Substitutions in a minibinder for a Methanothermobacter nickel responsive regulator

The target is a protein from Methanothermobacter annotated as a probable nickel responsive regulator, and the chain used here may be just one domain of it. The binding site lies almost entirely on β-strands and combines aliphatic and aromatic side chains with several polar and charged ones.

Target sequence: MVVVSVSLSEKLLAEIDALRDEMGFSGRSDVVRAAARLLIDEKRNMQELRGDINAVLFLIHKRNDEDMVTEIKHDYEDIISTQIHSHLKDGKCLELFIIEGESSRVRELTERFIACGRMAHIKLFTF

Starting sequence of the 64-residue minibinder: MSKSSYSLEEIARVIKKALESAFPDNEVVVNVRRLGENELEVDIRIFDKDTGEELHRIRFVLRR

A model of the two together, with the target as the first chain:
């Protein structure tokens, strides 16, 4: 068994504690373990996508992270047909990417946004 | 069948679902207006359910 330490924002920790109580987890580590397994399962599901696909990638991020979003987008402009960017209250931005492309490229783009750790919300809808 | 059979209206519906997942405690209203053969205007308004205040508005054109 390995013990690690992680730093979390006060807001995220409060949400984890609320989820623990709502779902009946015995502790914070159990919530984190379940979340890690879900992310691992989601990665596997994305790897099962095949061929050319259409998707909507939805992001919420802080305004200060806009340059990072632009840098990542730049590497994937070949599959992004439309970007809708909107300023939200409280210093956040909303991004909607309409995506048409090869599934491995779409997966790669999505994983870049997940791994950067700066997105408050990430959702990929394939169709 | 072919991905080319997707309508612009279906894309707008997917966008609505995405916003509803991110704003579960708000009312998300999506209005669409056809501008041309391959153009759809999408107007999204997000309201505070308790006060009726418009919190966000997003307007754009989808093209195919």

The binder meets the site mainly through its first helix, the loop that follows and its third strand. Every structure and every change in binding described here comes from calculation, not from experiment. Each trial modifies the running best, initially the starting design, and is compared with it.

Trial 1. I58T replaces an isoleucine in the binder's third strand that packs against target Ser86 and Leu94. Predicted affinity is lower, and the starting design remains the running best. Thr58 only grazes Ser86 and no longer reaches Leu94. Threonine retains the β-branching that suits a strand, so the loss probably reflects its shorter, more polar side chain.

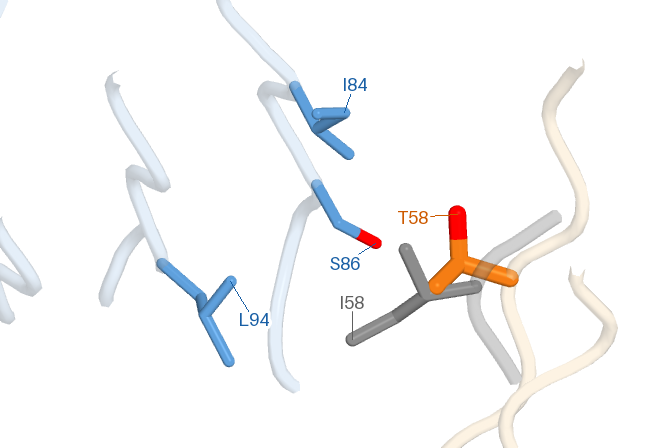
I58T near target Ile84, Ser86 and Leu94, with the old side chain in gray, the new one in orange and target residues in blue. Here and below, any dashes link polar atoms that lie close in one sampled model; the text follows the consensus of the predictions, so the two can differ.

Trial 2. S21D puts a negative charge on the binder's first helix, where serine lightly touches target His121. Predicted binding is essentially unchanged, and the substitution is not kept. Asp21 makes the same marginal contact, suggesting that a short acidic side chain fits here but finds no useful partner.

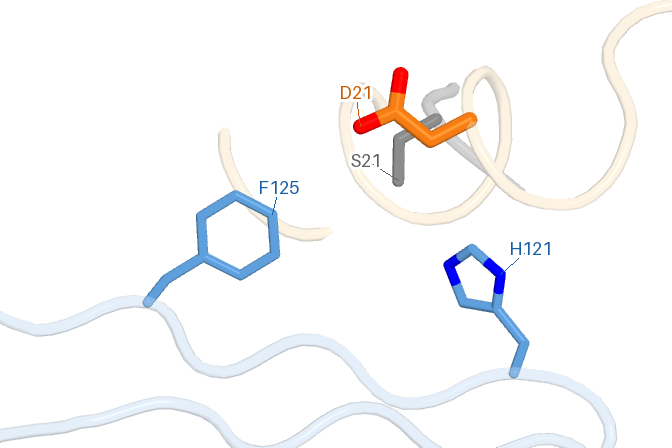
S21D beside target His121 and Phe125.

Trial 3. F47Y adds a hydroxyl to a ring in the binder's second strand that has no consistent contact with the target. The calculation shows no clear preference, so Phe47 stays. The tyrosine is likewise out of contact, which probably explains its neutrality. Elsewhere, binder Glu10 comes to rest against target Phe127, without evident benefit.

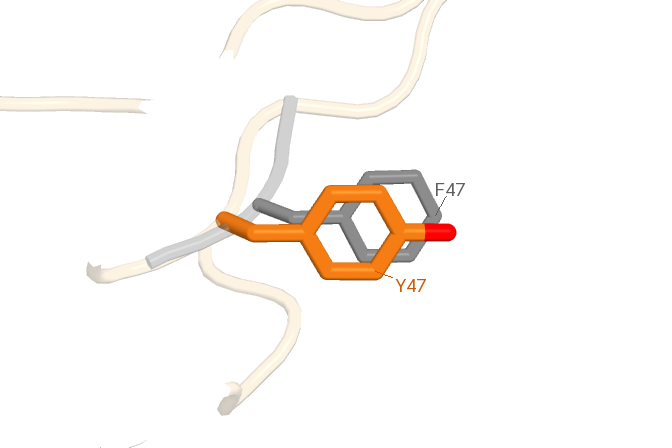
F47Y, with no target residue near enough to be drawn.

Trial 4. K3R exchanges one basic residue for another near the binder's N-terminus, where Lys3 forms a salt bridge with target Asp52. The substitution is predicted to be tolerated, with no gain, and is set aside. Arg3 loses the salt bridge and merely brushes target Asn54, so this ion pair appears to contribute little.

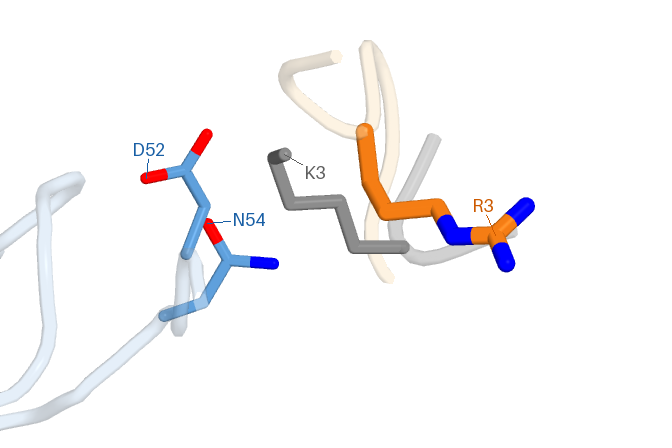
K3R with target Asp52 and Asn54.

Trial 5. S21K places a long, positively charged side chain at the binder position that lightly touches target His121. Predicted binding is sharply reduced, and Ser21 is retained. The variant cannot be placed on the target with confidence, so there are no reliable contacts to interpret. Since aspartate is tolerated, charge as such is unlikely to be the problem. Lysine may be too long, or its positive charge may be unwelcome near target Lys123.

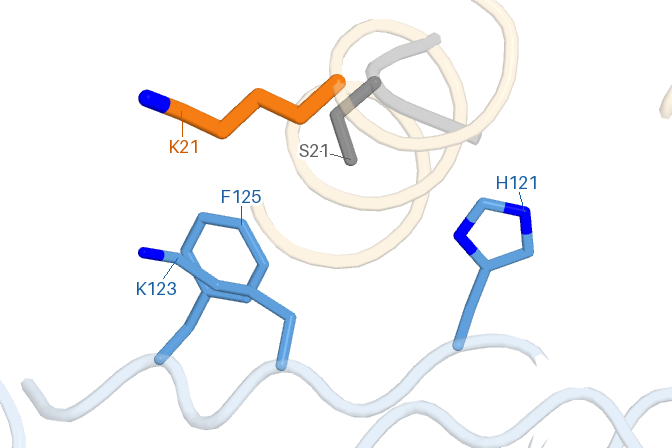
S21K near target His121, Lys123 and Phe125.

Trial 6. K17R/L19K alters two residues of the binder's helix: Lys17, which lies against target Phe125, and Leu19, which packs on target Phe58. The pair is strongly disfavored by the calculation and is discarded. No dependable bound arrangement emerges. L19K is the likelier cause, because it puts a charge into a hydrophobic contact whereas K17R is conservative, but the trial does not separate them.

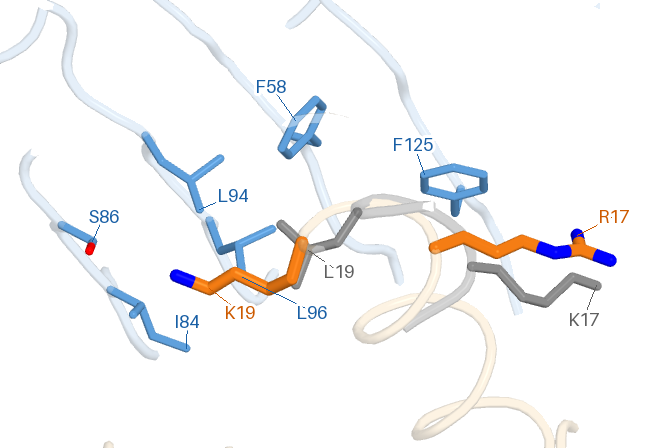
K17R/L19K with target residues including Phe58, Leu94, Leu96 and Phe125.

Trial 7. R64A truncates the binder's C-terminal arginine, which forms a salt bridge with target Glu100. This is expected to reduce affinity, and the arginine stays. Ala64 has no lasting contact with the target. Unlike the ion pair made by binder Lys3, this one seems to matter, so salt bridges are best judged individually.

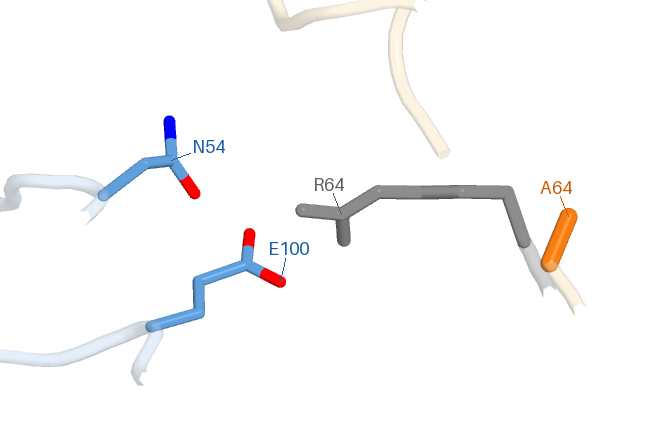
R64A with target Asn54 and Glu100.

Trial 8. I11V removes one carbon from a binder helix residue that packs on target Phe127. Predicted affinity is higher, and the variant becomes the running best. Val11 keeps the contact with Phe127 and also packs against target Ile98. That a smaller side chain gains a neighbor suggests that it lets the helix settle more closely onto the sheet.

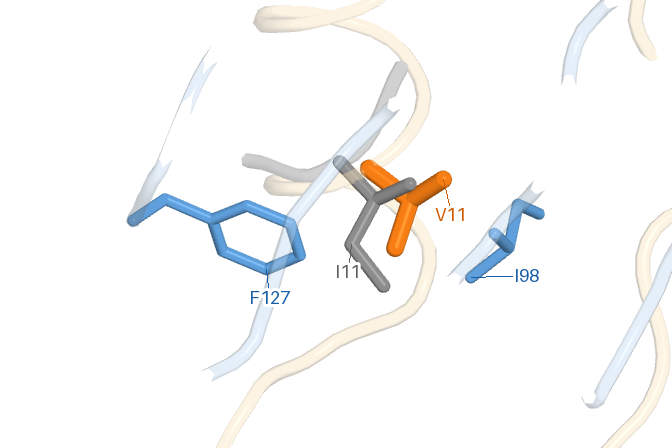
I11V beside target Ile98 and Phe127.

Trial 9. S4Q/I58T lengthens binder Ser4, which just touches target Asn54, and again replaces the isoleucine that packs on target Ser86 and Leu94. Predicted binding is reduced relative to the Val11 design, and neither substitution is kept. Gln4 remains in only slight contact with Asn54, Thr58 only skims Ser86, and binder Ile15 loses its packing on target Val56. Trial 1 suggests that I58T could account for the decline, with no sign that the glutamine compensates.

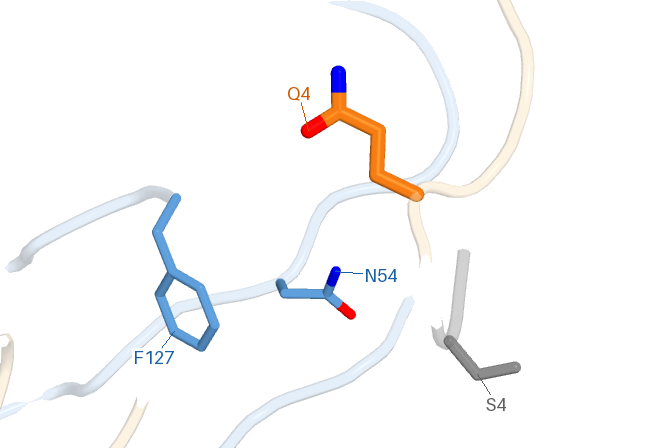
S4Q near target Asn54 and Phe127, with the old binder laid onto the new pose.

Trial 10. Y6F/E54W changes a helix residue and a loop residue of the binder. In the running best, Tyr6 packs against target Asn54, Glu100 and Phe127 and hydrogen-bonds to Glu100, while binder Glu54 grazes target Lys89. The combination is disfavored by the calculation and is dropped. Phe6 preserves the packing but cannot make the hydrogen bond. Trp54 forms a backbone hydrogen bond with Lys89, and binder Lys3 now packs on Phe127. Losing the hydroxyl beside Glu100 may outweigh these additions, although exchanging an acid for a bulky ring near Lys89 could also be costly.

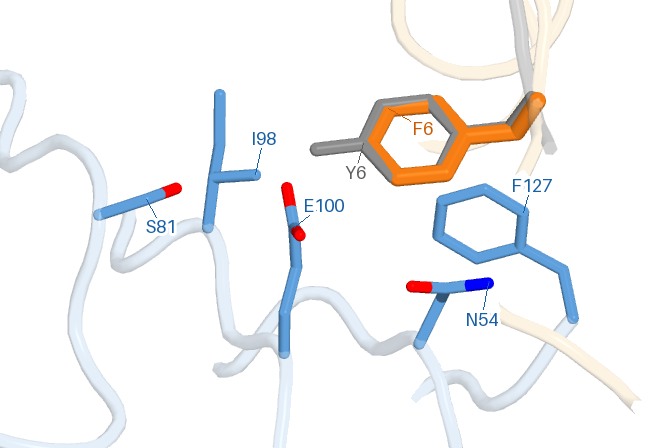
Y6F with nearby target residues including Asn54, Ile98, Glu100 and Phe127.

Trial 11. M1R/K17F replaces binder Met1, which marginally contacts target Asp52, and Lys17, which in the running best only brushes target Phe125. Predicted affinity is lower, so the running best stands. Arg1 finds no stable partner, while Phe17 does pack on Phe125. The added aromatic contact does not ensure a gain, and the contacts leave the decline unexplained.

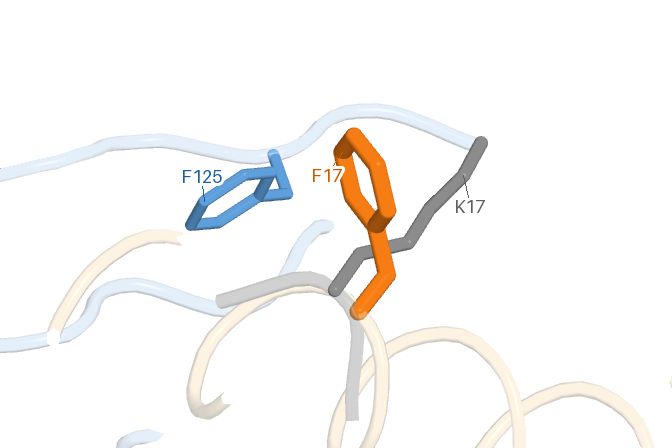
K17F beside target Phe125.

Trial 12. I58A cuts back to a methyl group the binder side chain that packs on target Ser86 and Leu94. The substitution is predicted to be damaging, and Ile58 is retained. Ala58 keeps only a faint contact with Ser86, and binder Ile15 again loses target Val56. Alanine is nonpolar yet shares the outcome of threonine, which points to lost hydrophobic bulk as the common cause.

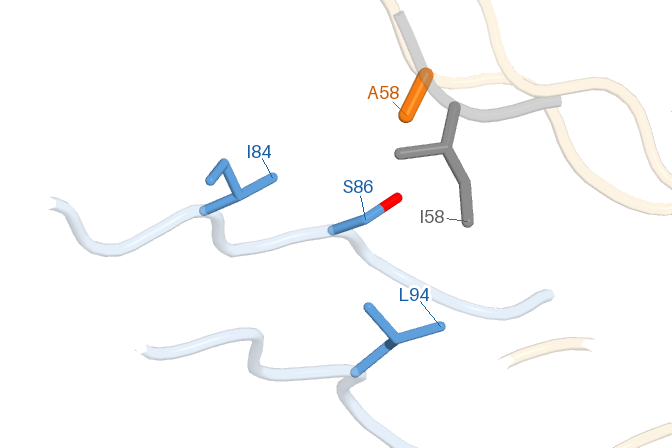
I58A near target Ile84, Ser86 and Leu94.

Trial 13. L19F introduces an aromatic ring on the binder's helix where leucine packs on target Phe58. Predicted binding is improved, and the design carrying I11V/L19F becomes the running best. Phe19 contacts both Phe58 and target Leu94, while binder Ile15 gives up Val56 and binder Ile58 gives up Leu94. The larger, flat side chain probably fills this hydrophobic patch well enough to offset those losses.

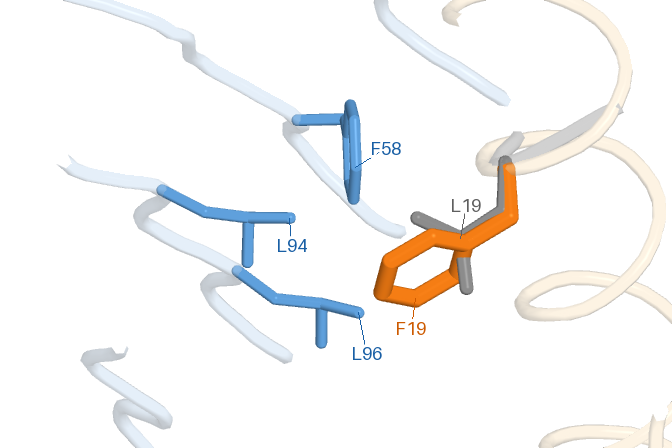
L19F with target Phe58, Leu94 and Leu96.

Trial 14. V14I/K17R makes two conservative changes in the binder's helix. Val14 packs against target Val56, Phe125 and Phe127, and Lys17 lightly touches Phe125. Predicted affinity is about the same, and the pair is not carried forward. Ile14 has the same neighbors as valine, and Arg17 packs more fully on Phe125. The tolerance of arginine here strengthens the inference that L19K caused the large loss in trial 6.

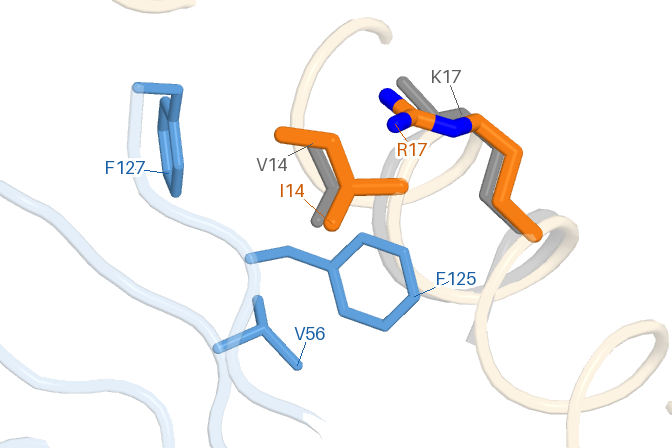
V14I/K17R with target Val56, Phe125 and Phe127.

Trial 15. S7Y/A22G enlarges one residue of the binder's helix and shrinks another. Ser7 has no regular contact with the target, whereas Ala22 packs on target Phe58 and His121. Together the substitutions are expected to enhance affinity, and both join I11V and L19F in the running best. Tyr7 packs on target Phe127 and hydrogen-bonds to target Glu100, while binder Tyr6 loses its contacts with Glu100 and Asn54. Gly22 only skims target Phe58, Ile60 and His121. In addition, binder Ser21 gains a hydrogen bond to His121, Lys17 packs on Phe125, and Ile58 regains Leu94. The tyrosine may anchor one end of the helix while the glycine lets the other approach more closely, but neither can be credited separately.

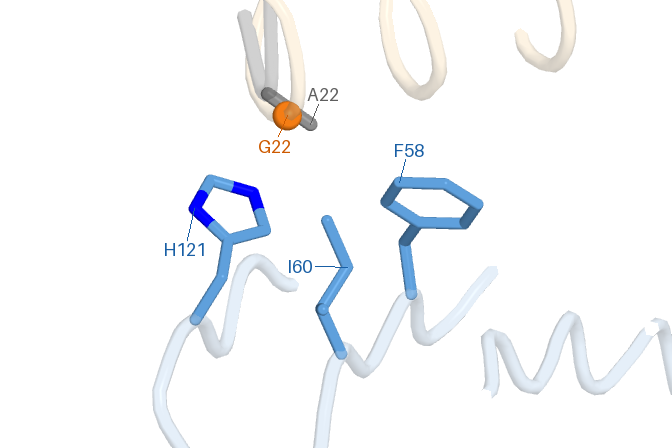
A22G near target Phe58, Ile60 and His121.

Trial 16. F23V/H56F removes a ring from the loop after the binder's helix and substitutes one in its third strand. Phe23 packs against target Ile60, Leu88 and Leu94, and His56 against Leu88. Predicted affinity is much lower, and both original residues stay. Val23 no longer holds any contact with the target. Phe56 spreads over target Ser86, Leu88 and Leu94, but binder Ile58 loses Ser86 and Leu94. The vacancy left by Phe23 is a plausible cause, as is displacement of Ile58 by the new ring.

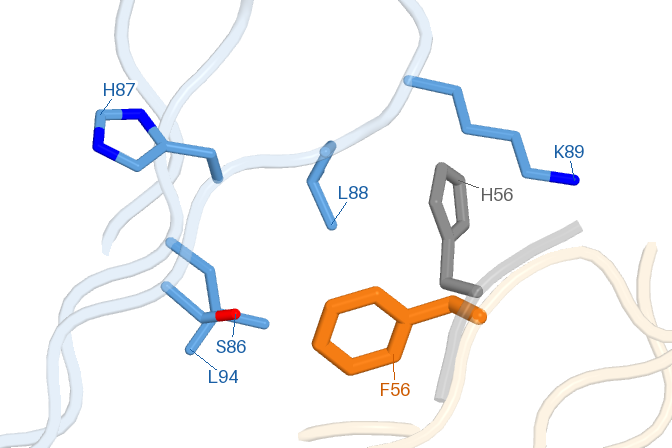
H56F with target residues including Ser86, Leu88 and Leu94.

Trial 17. L55D places an acid in the binder's third strand, where leucine only grazes target Lys89. Predicted binding is effectively unchanged, and Leu55 is kept. Asp55 forms a salt bridge with Lys89, while binder Ile58 loses its packing on target Ser86. The two effects may cancel, or the ion pair may be worth little because water competes for both charges.

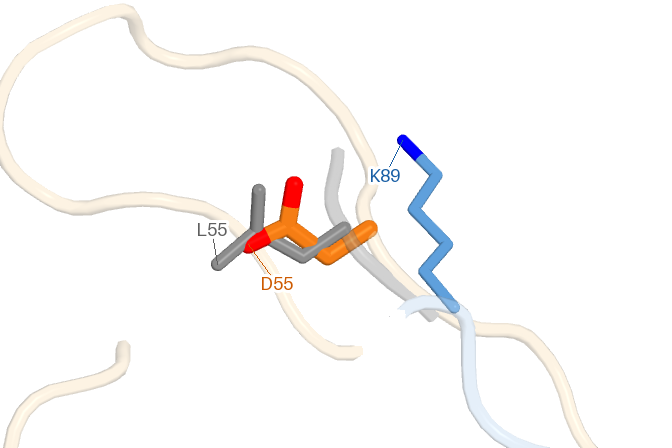
L55D beside target Lys89.

Trial 18. V14M/S21P replaces binder Val14, which packs on target Val56, Phe125 and Phe127, and Ser21, which now hydrogen-bonds to target His121. The pair is predicted to be severely damaging and is rejected. The calculation gives no trustworthy placement of the binder. Proline lacks the serine hydroxyl and tends to disrupt a helix, while methionine may be too long for a space that accepts valine or isoleucine. Either could be responsible.

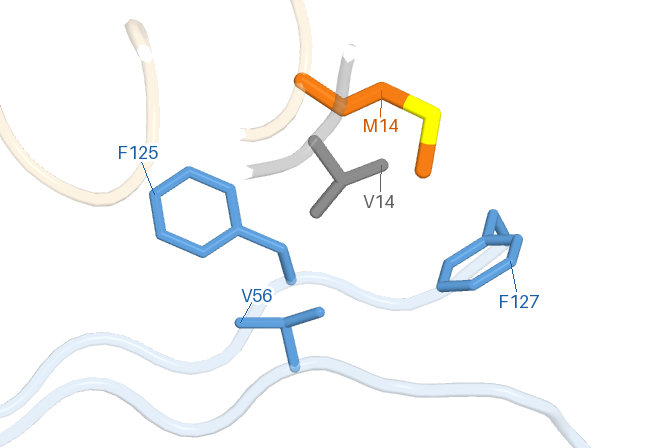
V14M near target Val56, Phe125 and Phe127, with the variant laid onto the earlier design's pose.

The best design overall is that of trial 15, which carries S7Y/I11V/L19F/A22G. Its predicted binding is much better than that of the starting design, and its interface is modelled with confidence.

Final sequence: MSKSSYYLEEVARVIKKAFESGFPDNEVVVNVRRLGENELEVDIRIFDKDTGEELHRIRFVLRR

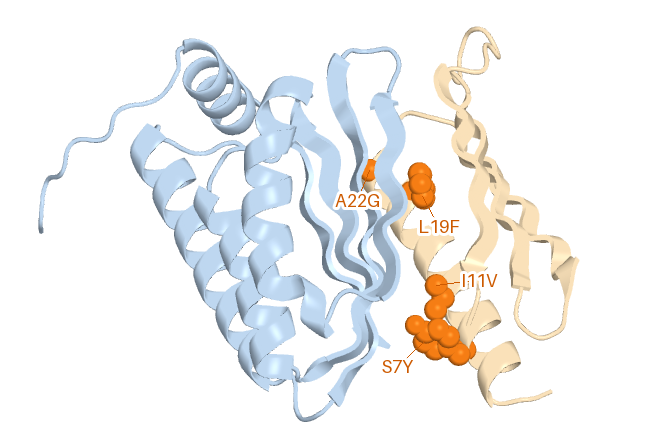
The final complex, with the target in pale blue, the binder in pale orange and the side chains that differ from the start as orange spheres.

Against this target, the predictions favor hydrophobic side chains sized to the surface of the sheet. Near target Val56, Ile98, Phe125 and Phe127, they prefer valine to isoleucine at binder position 11 and accept valine or isoleucine at 14. The patch formed by target Phe58, Ile60, Leu88, Leu94 and Leu96 suits aromatic rings at 19 and 23, supported by binder Ile15 and Ala18. On the binder's third strand, position 58 needs the bulk of isoleucine against target Ser86 and Leu94, flanked by His56 on target Leu88 and Phe60 on target Ile84.

Among polar contacts, the predictions favor supplying partners for target Glu100, here binder Arg64 and Tyr7, the latter tested only together with Gly22. A short polar residue at 21 suits target His121, whereas salt bridges to target Asp52 and Lys89 appear to offer little. The calculations argue against shrinking Ile58, removing Arg64 or placing lysine at 21. Less certainly, because these were tried only in pairs, they also argue against a charge at 19, loss of the ring at 23, methionine at 14 and proline at 21.